# Minibinder design against a Brevundimonas HTH crp-type domain-containing protein

Target sequence: MLSEGAWERLRLAAGVDYVLRFMLLYKEVAGGDPVTALVFVSAAQGCAQHVRNMHRHVALMGSEFLPDDLRRPVSLSALARSLNMSVETTRRHVEKLCVLGLASRTEDGGVMVDTRHLNRPEVRDAVASHSQHLEVFLNQLERLPITRVRR

Starting binder: MTEKEELQQEVDEFFDGLIEFVKKIVKKLVKKNPKDKEFVKDIKSVGTALVMLLNILKKRAQEEIEERYNS

In silico complex, binder last:
């Protein structure tokens, strides 16, 4: 039987592994810039935000994404706030995404990530791999003993 | 607690703990080298990026747990 400290180290290792695998996947999608990758993922989530509480997750199921008529642009200010970044920094990364074909700007200045962007092969592959890594992480947490002690 | 709630708590504890650790390390490193302005700028930038990443992943993991347990 492992010590309490050993179990905590295993939980940390599982979580760090998941975080690193995520970054490696999306850094490549985002042209080698991890901040641009974070902006992409956040914008993609934000565009689908209004339907996420309804248990309709088809947008992340393999080759099928949420239909575009259910997506809404995210304002730059809302995106910046969710990422805890300045609006100016966020704008620069959105511009990089647009050049890469991973986002577009609306007439109102919003940011849209839709199926044109998400159906790119590199994005589809990254989404599938990320889902696998997350499943592994959650399964690892479920299999470890609960050692939470008030400290 | 349900299995769902236990897993959600484990996820929150991991991400919140790691976020706090990153913030503590950034503060400690800034205190060690307060006069090196390029170092201070770089370490704060790295810390900000790591916190952003961890918050995004925390949110995504909680959404996956909701999907797993809301069949």
């Amino acid at each position: 039987m492992l010590s309490e400290g050993a179990w905590e180290r295993l939980r940390l290792a599982a979580g760090v592994d998941y975080v690193l695998r995520f970054m490696l996947l999306y850094k490549e999608v985002a042209g080698g810039d991890p901040v641009t990758a974070l902006v992409f993922v956040s914008a993609a989530q934000g565009c689908a935000q209004h339907v996420r509480n309804m248990h309709r997750h088809v947008a992340l199921m393999g080759s099928e994404f949420l239909p575009d008529d259910l997506r809404r642009p995210v304002s730059l200010s809302a995106l910046a706030r969710s990422l805890n970044m300045s609006v100016e920094t966020t704008r620069r990364h959105v511009e990089k995404l647009c050049v890469l074909g991973l986002a577009s700007r609306t007439e109102d200045g919003g940011v849209m990530v839709d199926t044109r962007h998400l159906n790119r092969p590199e994005v589809r592959d990254a989404v599938a791999s990320h889902s696998q890594h997350l499943e592994v992480f959650l399964n690892q947490l479920e299999r470890l003993p609960i050692t939470r002690v008030r400290r | 607690m349900t299995e769902k709630e236990e897993l959600q708590q484990e996820v929150d504890e991991f991400f919140d703990g790691l976020i706090e650790f990153v913030k503590k390390i950034v503060k400690k490193l800034v205190k060690k080298n307060p006069k090196d302005k390029e170092f201070v700028k770089d370490i704060k930038s790295v810390g900000t990026a790591l916190v952003m990443l961890l918050n995004i992943l925390k949110k995504r993991a909680q959404e996956e747990i909701e999907e797993r347990y809301n069949s």

All structures and outcomes here are computed, and none has been checked by experiment.

## 1. E6Q+E10H

E6Q+E10H gives a far better predicted binder and becomes the parent. On the binder's first helix, E10 forms a salt bridge with target R11. H10 hydrogen-bonds to that arginine and to the P145 backbone and lies against L141 and L144, while binder E13 takes up the salt bridge. Q6 touches target I146 just as E6 does. The histidine's mix of polar and nonpolar contacts is the likelier source of the gain, though the edits are not separated.

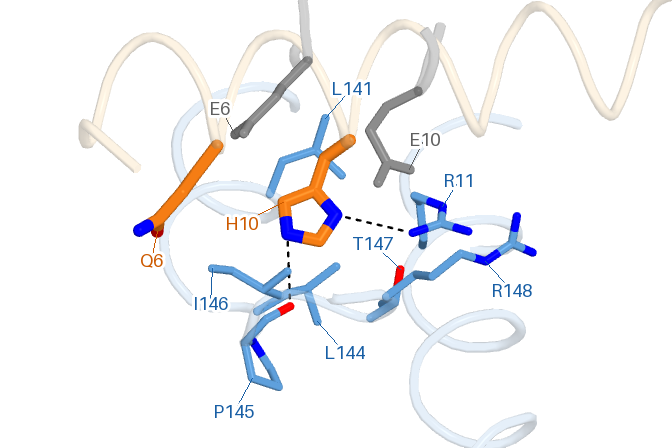
E6Q+E10H near target R11, L141, L144, P145 and I146, with old side chains gray, new ones orange and target residues blue. Dashes in these pictures mark polar contacts in a single prediction; the discussion ignores those that don't recur across predictions.

## 2. F15M+R60N

With F15M+R60N, predicted binding is far poorer. M15 keeps the phenylalanine's partners, target Y18 and F137. On the second helix, R60 rests against target L134, whereas the shorter N60 only grazes it and H130. Either the lost ring or the lost reach could be responsible.

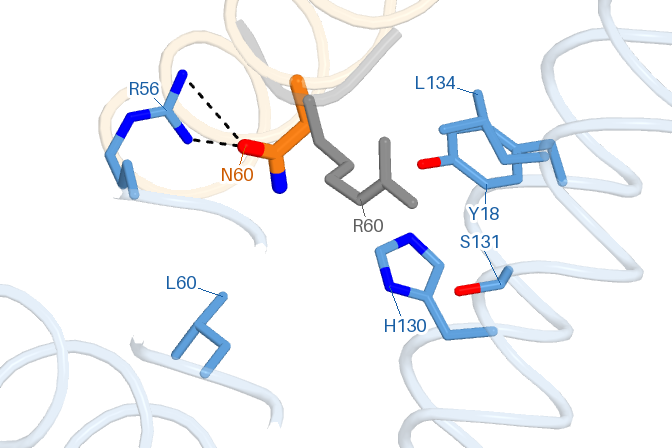
R60N beside target Y18, H130 and L134.

## 3. H10T

H10T is a far poorer predicted binder than the parent. Of the histidine's target partners, threonine retains only L141, and binder E13 loses its salt bridge to R11. Threonine is probably too short to span the gap between the arginine and the target's loop at L144 and P145.

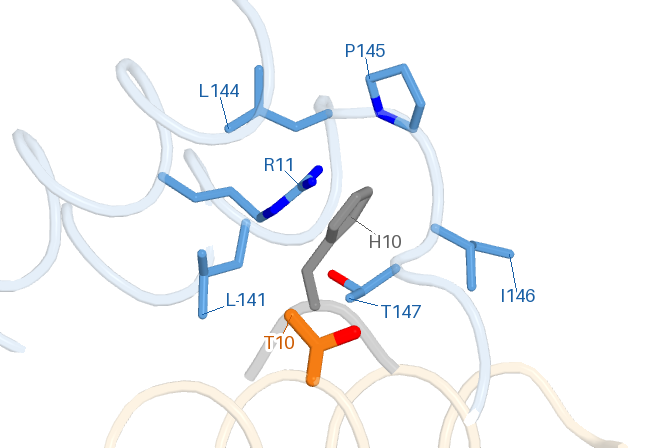
H10T with target R11, L141, L144 and P145.

## 4. L57F

L57F also makes a far poorer predicted binder. On the second helix, L57 nestles among target Y18, V19 and F22. The phenylalanine keeps F22 but trades the others for Y26, V41 and H130, which suggests the ring does not fit the leucine's site and has to point elsewhere.

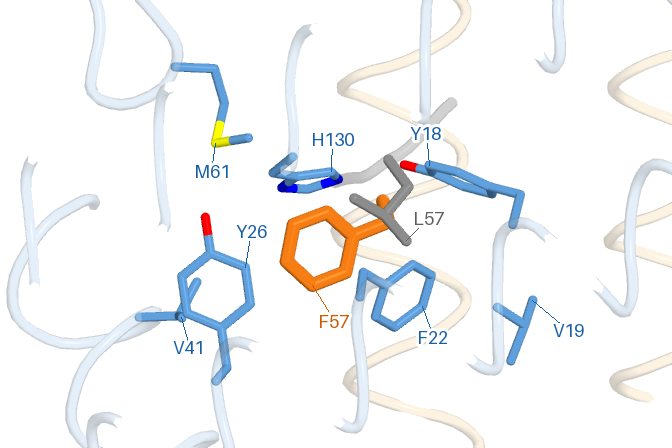
L57F among target Y18, V19, F22, Y26, V41 and H130.

## 5. L18F+T48S+K59Q

L18F+T48S+K59Q is a better predicted binder and is carried forward as the parent. Binder position 18 has no consistent target contact before or after, and S48 meets target N84 as T48 does. K59 only brushes target Q45, while Q59 lies against R52, and binder I56 now reaches Q45. Removing a positive charge near an arginine may help, but no edit can be credited individually.

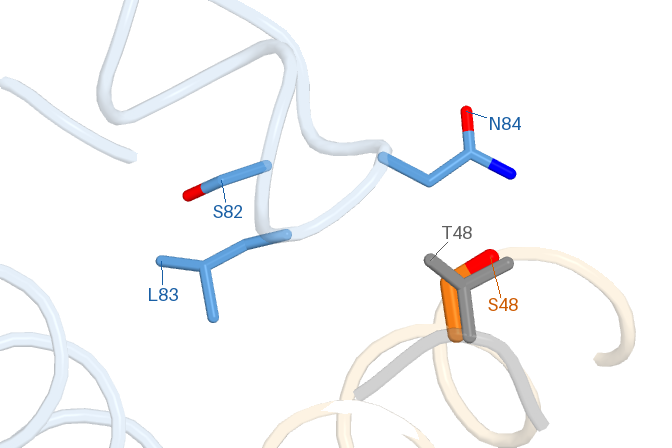
T48S next to target S82, L83 and N84.

## 6. E64R

E64R leaves predicted binding about the same, so the parent stays. Binder E64 lies along target L134 and L138, close to the like charge of E135. Arginine keeps both leucine contacts and forms a salt bridge with E135, while a backbone hydrogen bond between binder K44 and target N84 disappears. The more favorable charge pairing brings no net gain.

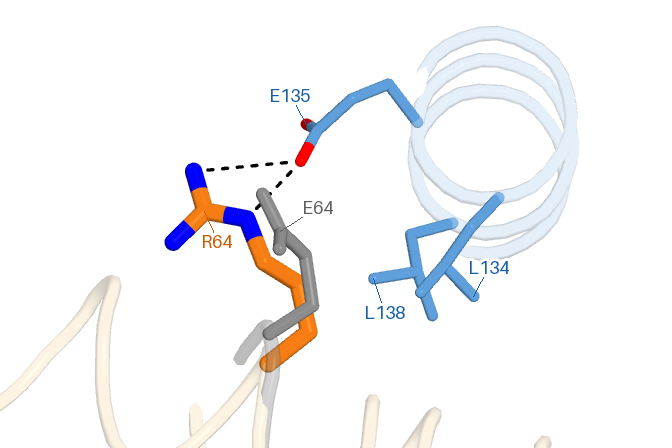
E64R beside target L134, E135 and L138.

## 7. R68H

The R68H variant is a poorer predicted binder. Near the end of the second helix, R68 forms salt bridges with target E135 and E142, hydrogen-bonds to N139 and touches L138. Histidine holds no lasting contact, presumably because it is shorter and mostly uncharged.

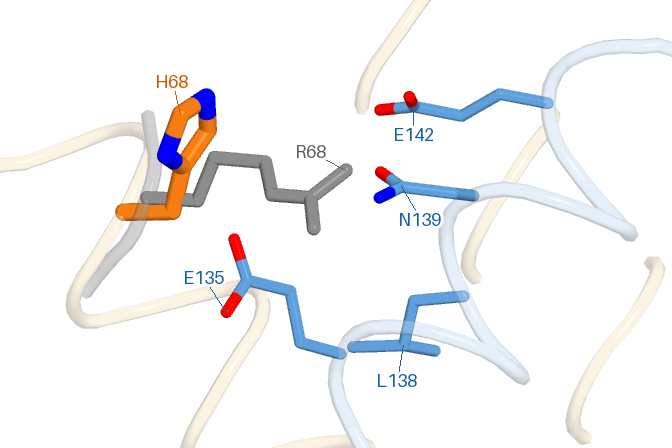
R68H with target E135, L138, N139 and E142.

## 8. F14S

F14S yields a far poorer predicted binder. On the first helix, F14 covers target R11, L12, G15, V16 and V19. Glycine has no side chain, which likely leaves room for the ring to lie close to the target helix. Serine hydrogen-bonds to the R11 backbone and touches F137, and binder F18 picks up L12 and V16, but these contacts apparently cannot replace the buried ring.

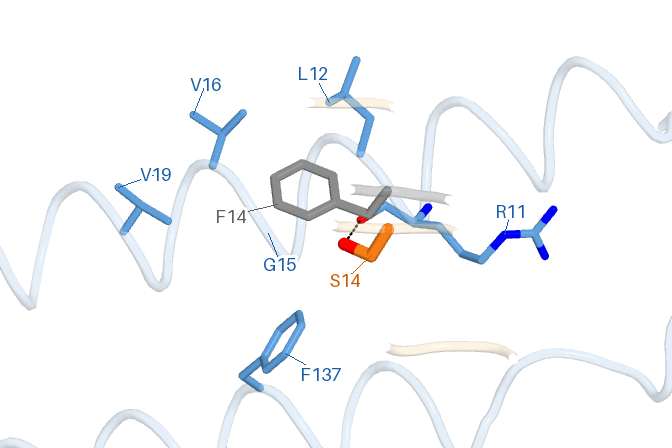
F14S against target R11, L12, G15, V16, V19 and F137.

## 9. H10F+S48N+R60I

Predicted binding is far poorer for H10F+S48N+R60I. F10 still touches target R11 and L141, but its side chain cannot hydrogen-bond and it loses L144 and I146. N48 stays against target N84, and I60 meets H130 in place of the arginine's M61 and L134. The result fits a need for polar atoms at binder position 10, although the other edits may contribute.

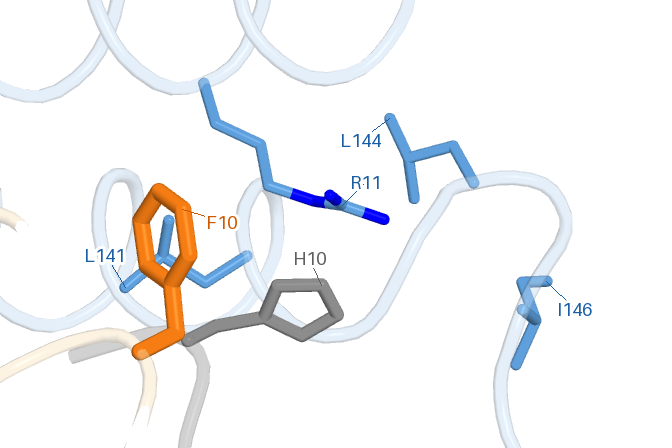
H10F near target R11, L141, L144 and I146.

## 10. E64A

E64A is about level with the parent as a predicted binder and is not kept. Alanine retains target L134, gives up L138 and removes the negative charge beside E135. As with arginine, relieving that apparent repulsion makes little difference.

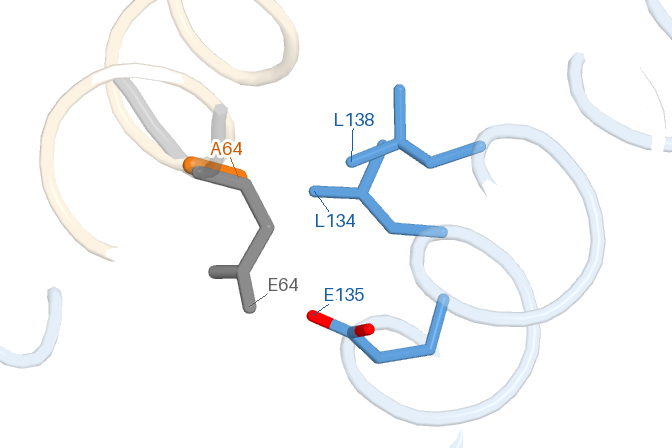
E64A beside target L134, E135 and L138.

## 11. R60Y

R60Y makes a better predicted binder and becomes the parent. Binder R60 touches target M61 and L134. The tyrosine lets go of L134 but settles among F22, H130 and the loop residues V58, L60 and M61, hydrogen-bonding to Q45 and the backbone of target L60. Binder Q59 and E63 also gain contact with V58. A ring with a polar tip seems well suited to this largely nonpolar site edged with hydrogen-bond partners.

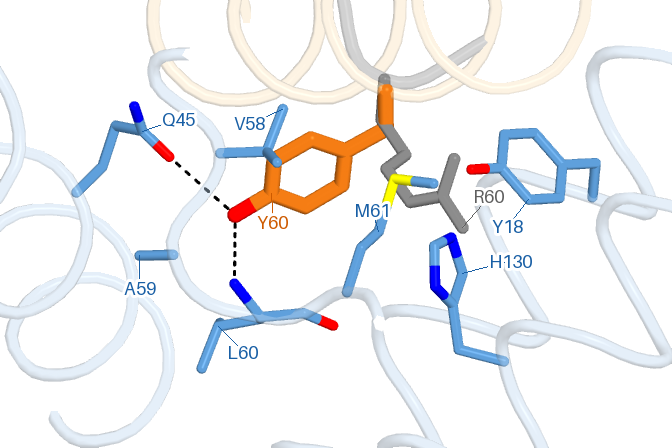
R60Y among target Q45, V58, L60, M61 and H130.

## 12. E64R+I65V

E64R+I65V produces no real change in predicted binding, and the parent stands. R64 again pairs with target E135 while keeping L134 and L138. V65 touches target L138 as isoleucine does, so the smaller side chain appears to be tolerated.

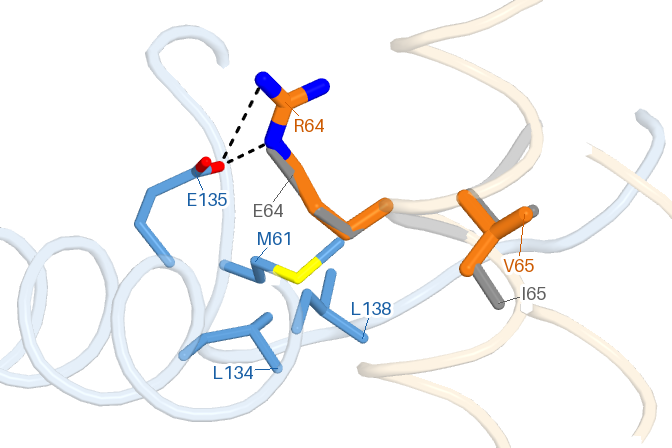
E64R+I65V next to target L134, E135 and L138.

## 13. I56Y

I56Y is a poorer predicted binder. Binder I56 sits against target V41 and Q45, and tyrosine keeps only V41. Binder Y60 also loses its hydrogen bond to the target L60 backbone, and Q59 loses target V58. The bulkier side chain may disturb how these neighbors, a helical turn away, meet the loop.

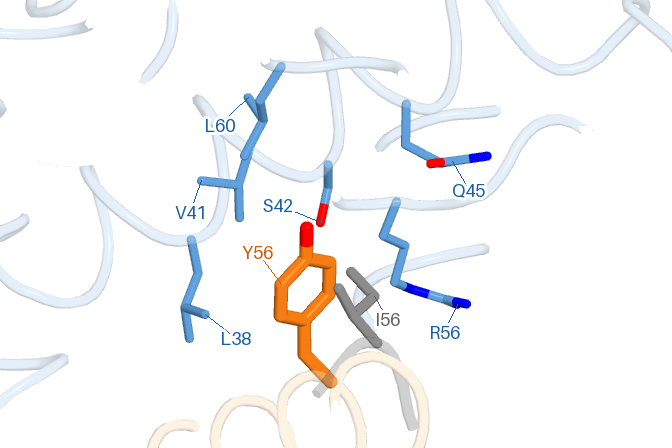
I56Y with target V41, Q45 and L60.

## 14. L7F

L7F also comes out as a poorer predicted binder. On the first helix, leucine and phenylalanine both touch target L138, L141 and E142, but the variant loses the hydrogen bond from binder Y69 to E142. The ring may crowd this spot, though its own contacts do not explain the decline.

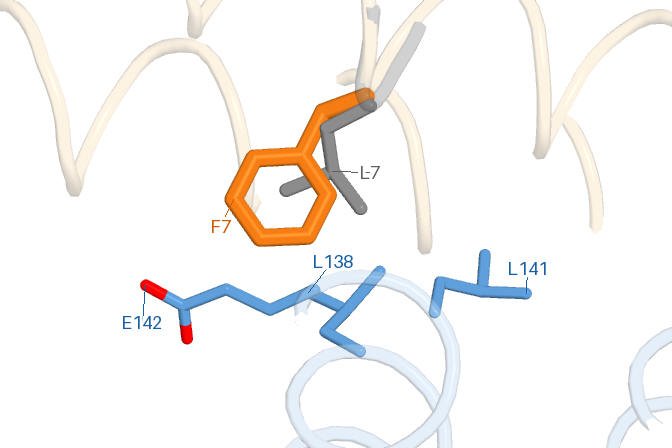
L7F against target L138, L141 and E142.

## 15. E64M

Predicted binding is essentially unchanged by E64M, which is not adopted. Methionine lies along target S131, L134, E135 and L138, a broader footprint than the glutamate's. Acidic, basic, small and hydrophobic residues all fare alike at binder position 64, so it probably contributes little.

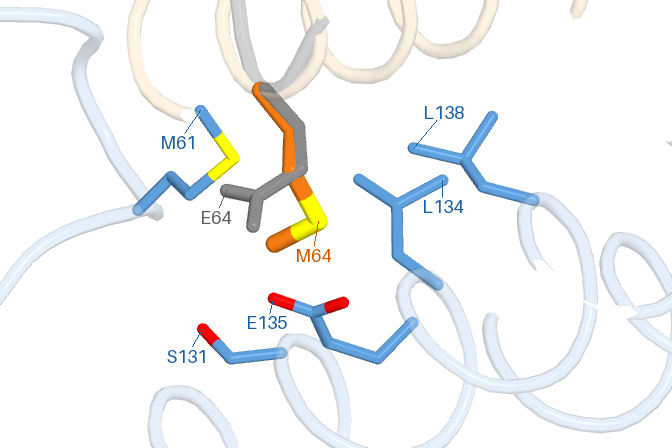
E64M beside target S131, L134, E135 and L138.

## 16. L57D

L57D results in a far poorer predicted binder. Aspartate hydrogen-bonds to target Y18 and still touches F22, but loses the leucine's contact with V19. Elsewhere, binder F14 loses target F137, and S45 loses its hydrogen bonds to the target backbone at L83 and N84. Burying a charge in this hydrophobic site likely costs more than the new hydrogen bond returns.

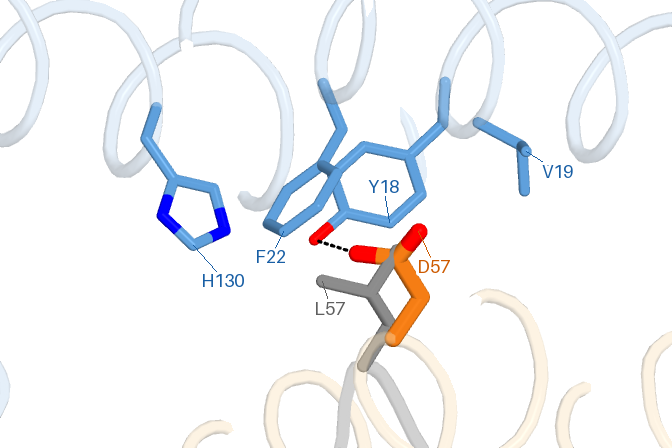
L57D among target Y18, V19 and F22.

## 17. L53M+L57A+R68G

L53M+L57A+R68G is a far poorer predicted binder. M53 keeps the leucine's target partners F22, M23 and L38 and adds V19. A57 hardly reaches target Y18 and loses V19 and F22, while G68 gives up the arginine's salt bridges and hydrogen bond. Both losses plausibly matter, given the single edits at binder positions 57 and 68, and the effect of L53M alone is unknown.

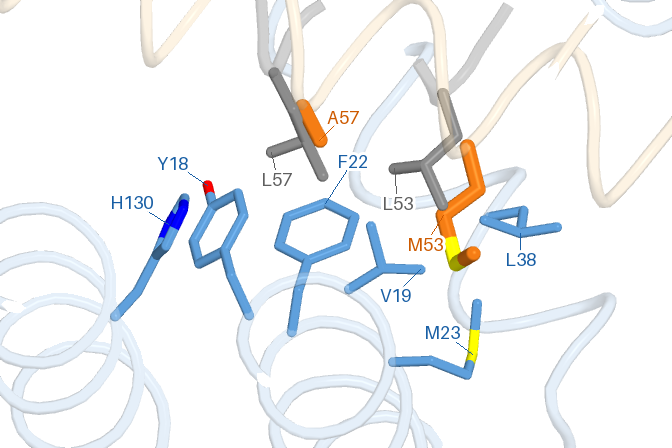
L53M+L57A with target Y18, V19, F22, M23 and L38.

## The final design and what the target wants

The best design is variant 11, which carries E6Q+E10H+L18F+T48S+K59Q+R60Y. It is a far better predicted binder than the start, and its interface is modelled with confidence.

Final binder: MTEKEQLQQHVDEFFDGFIEFVKKIVKKLVKKNPKDKEFVKDIKSVGSALVMLLNILKQYAQEEIEERYNS

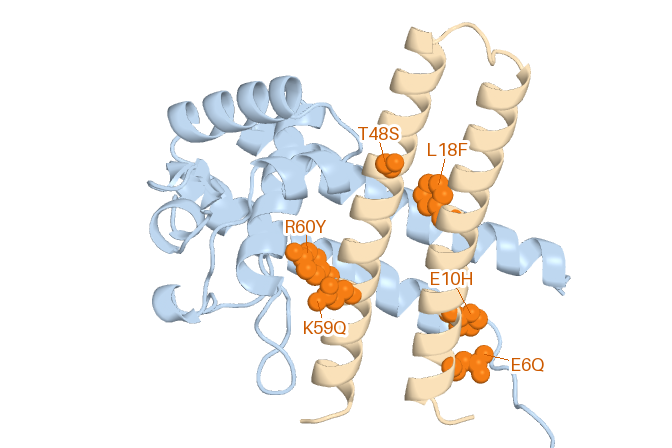
The final complex, with the target pale blue, the binder pale orange and side chains that differ from the start as orange spheres.

The predictions favor a closely fitted hydrophobic center: a large ring at binder position 14 over target G15, and leucine at 57 against target Y18, V19 and F22. Binder F15, M52, L53 and L54 extend this surface but are not varied individually. Aliphatic residues are preferred to aromatic ones at binder positions 7 and 56.

Around that center, the predictions favor rings that also hydrogen-bond: histidine at binder position 10, between target R11 and L144, and tyrosine at 60, between target Q45 and the V58–M61 loop. Position 68 is best served by a long, positive side chain that reaches target E135 and E142. Position 64 accepts every residue tried.

The edits to avoid are those that shrink binder positions 10, 14 or 68, add bulk at 7, 56 or 57, or bury a charge at 57.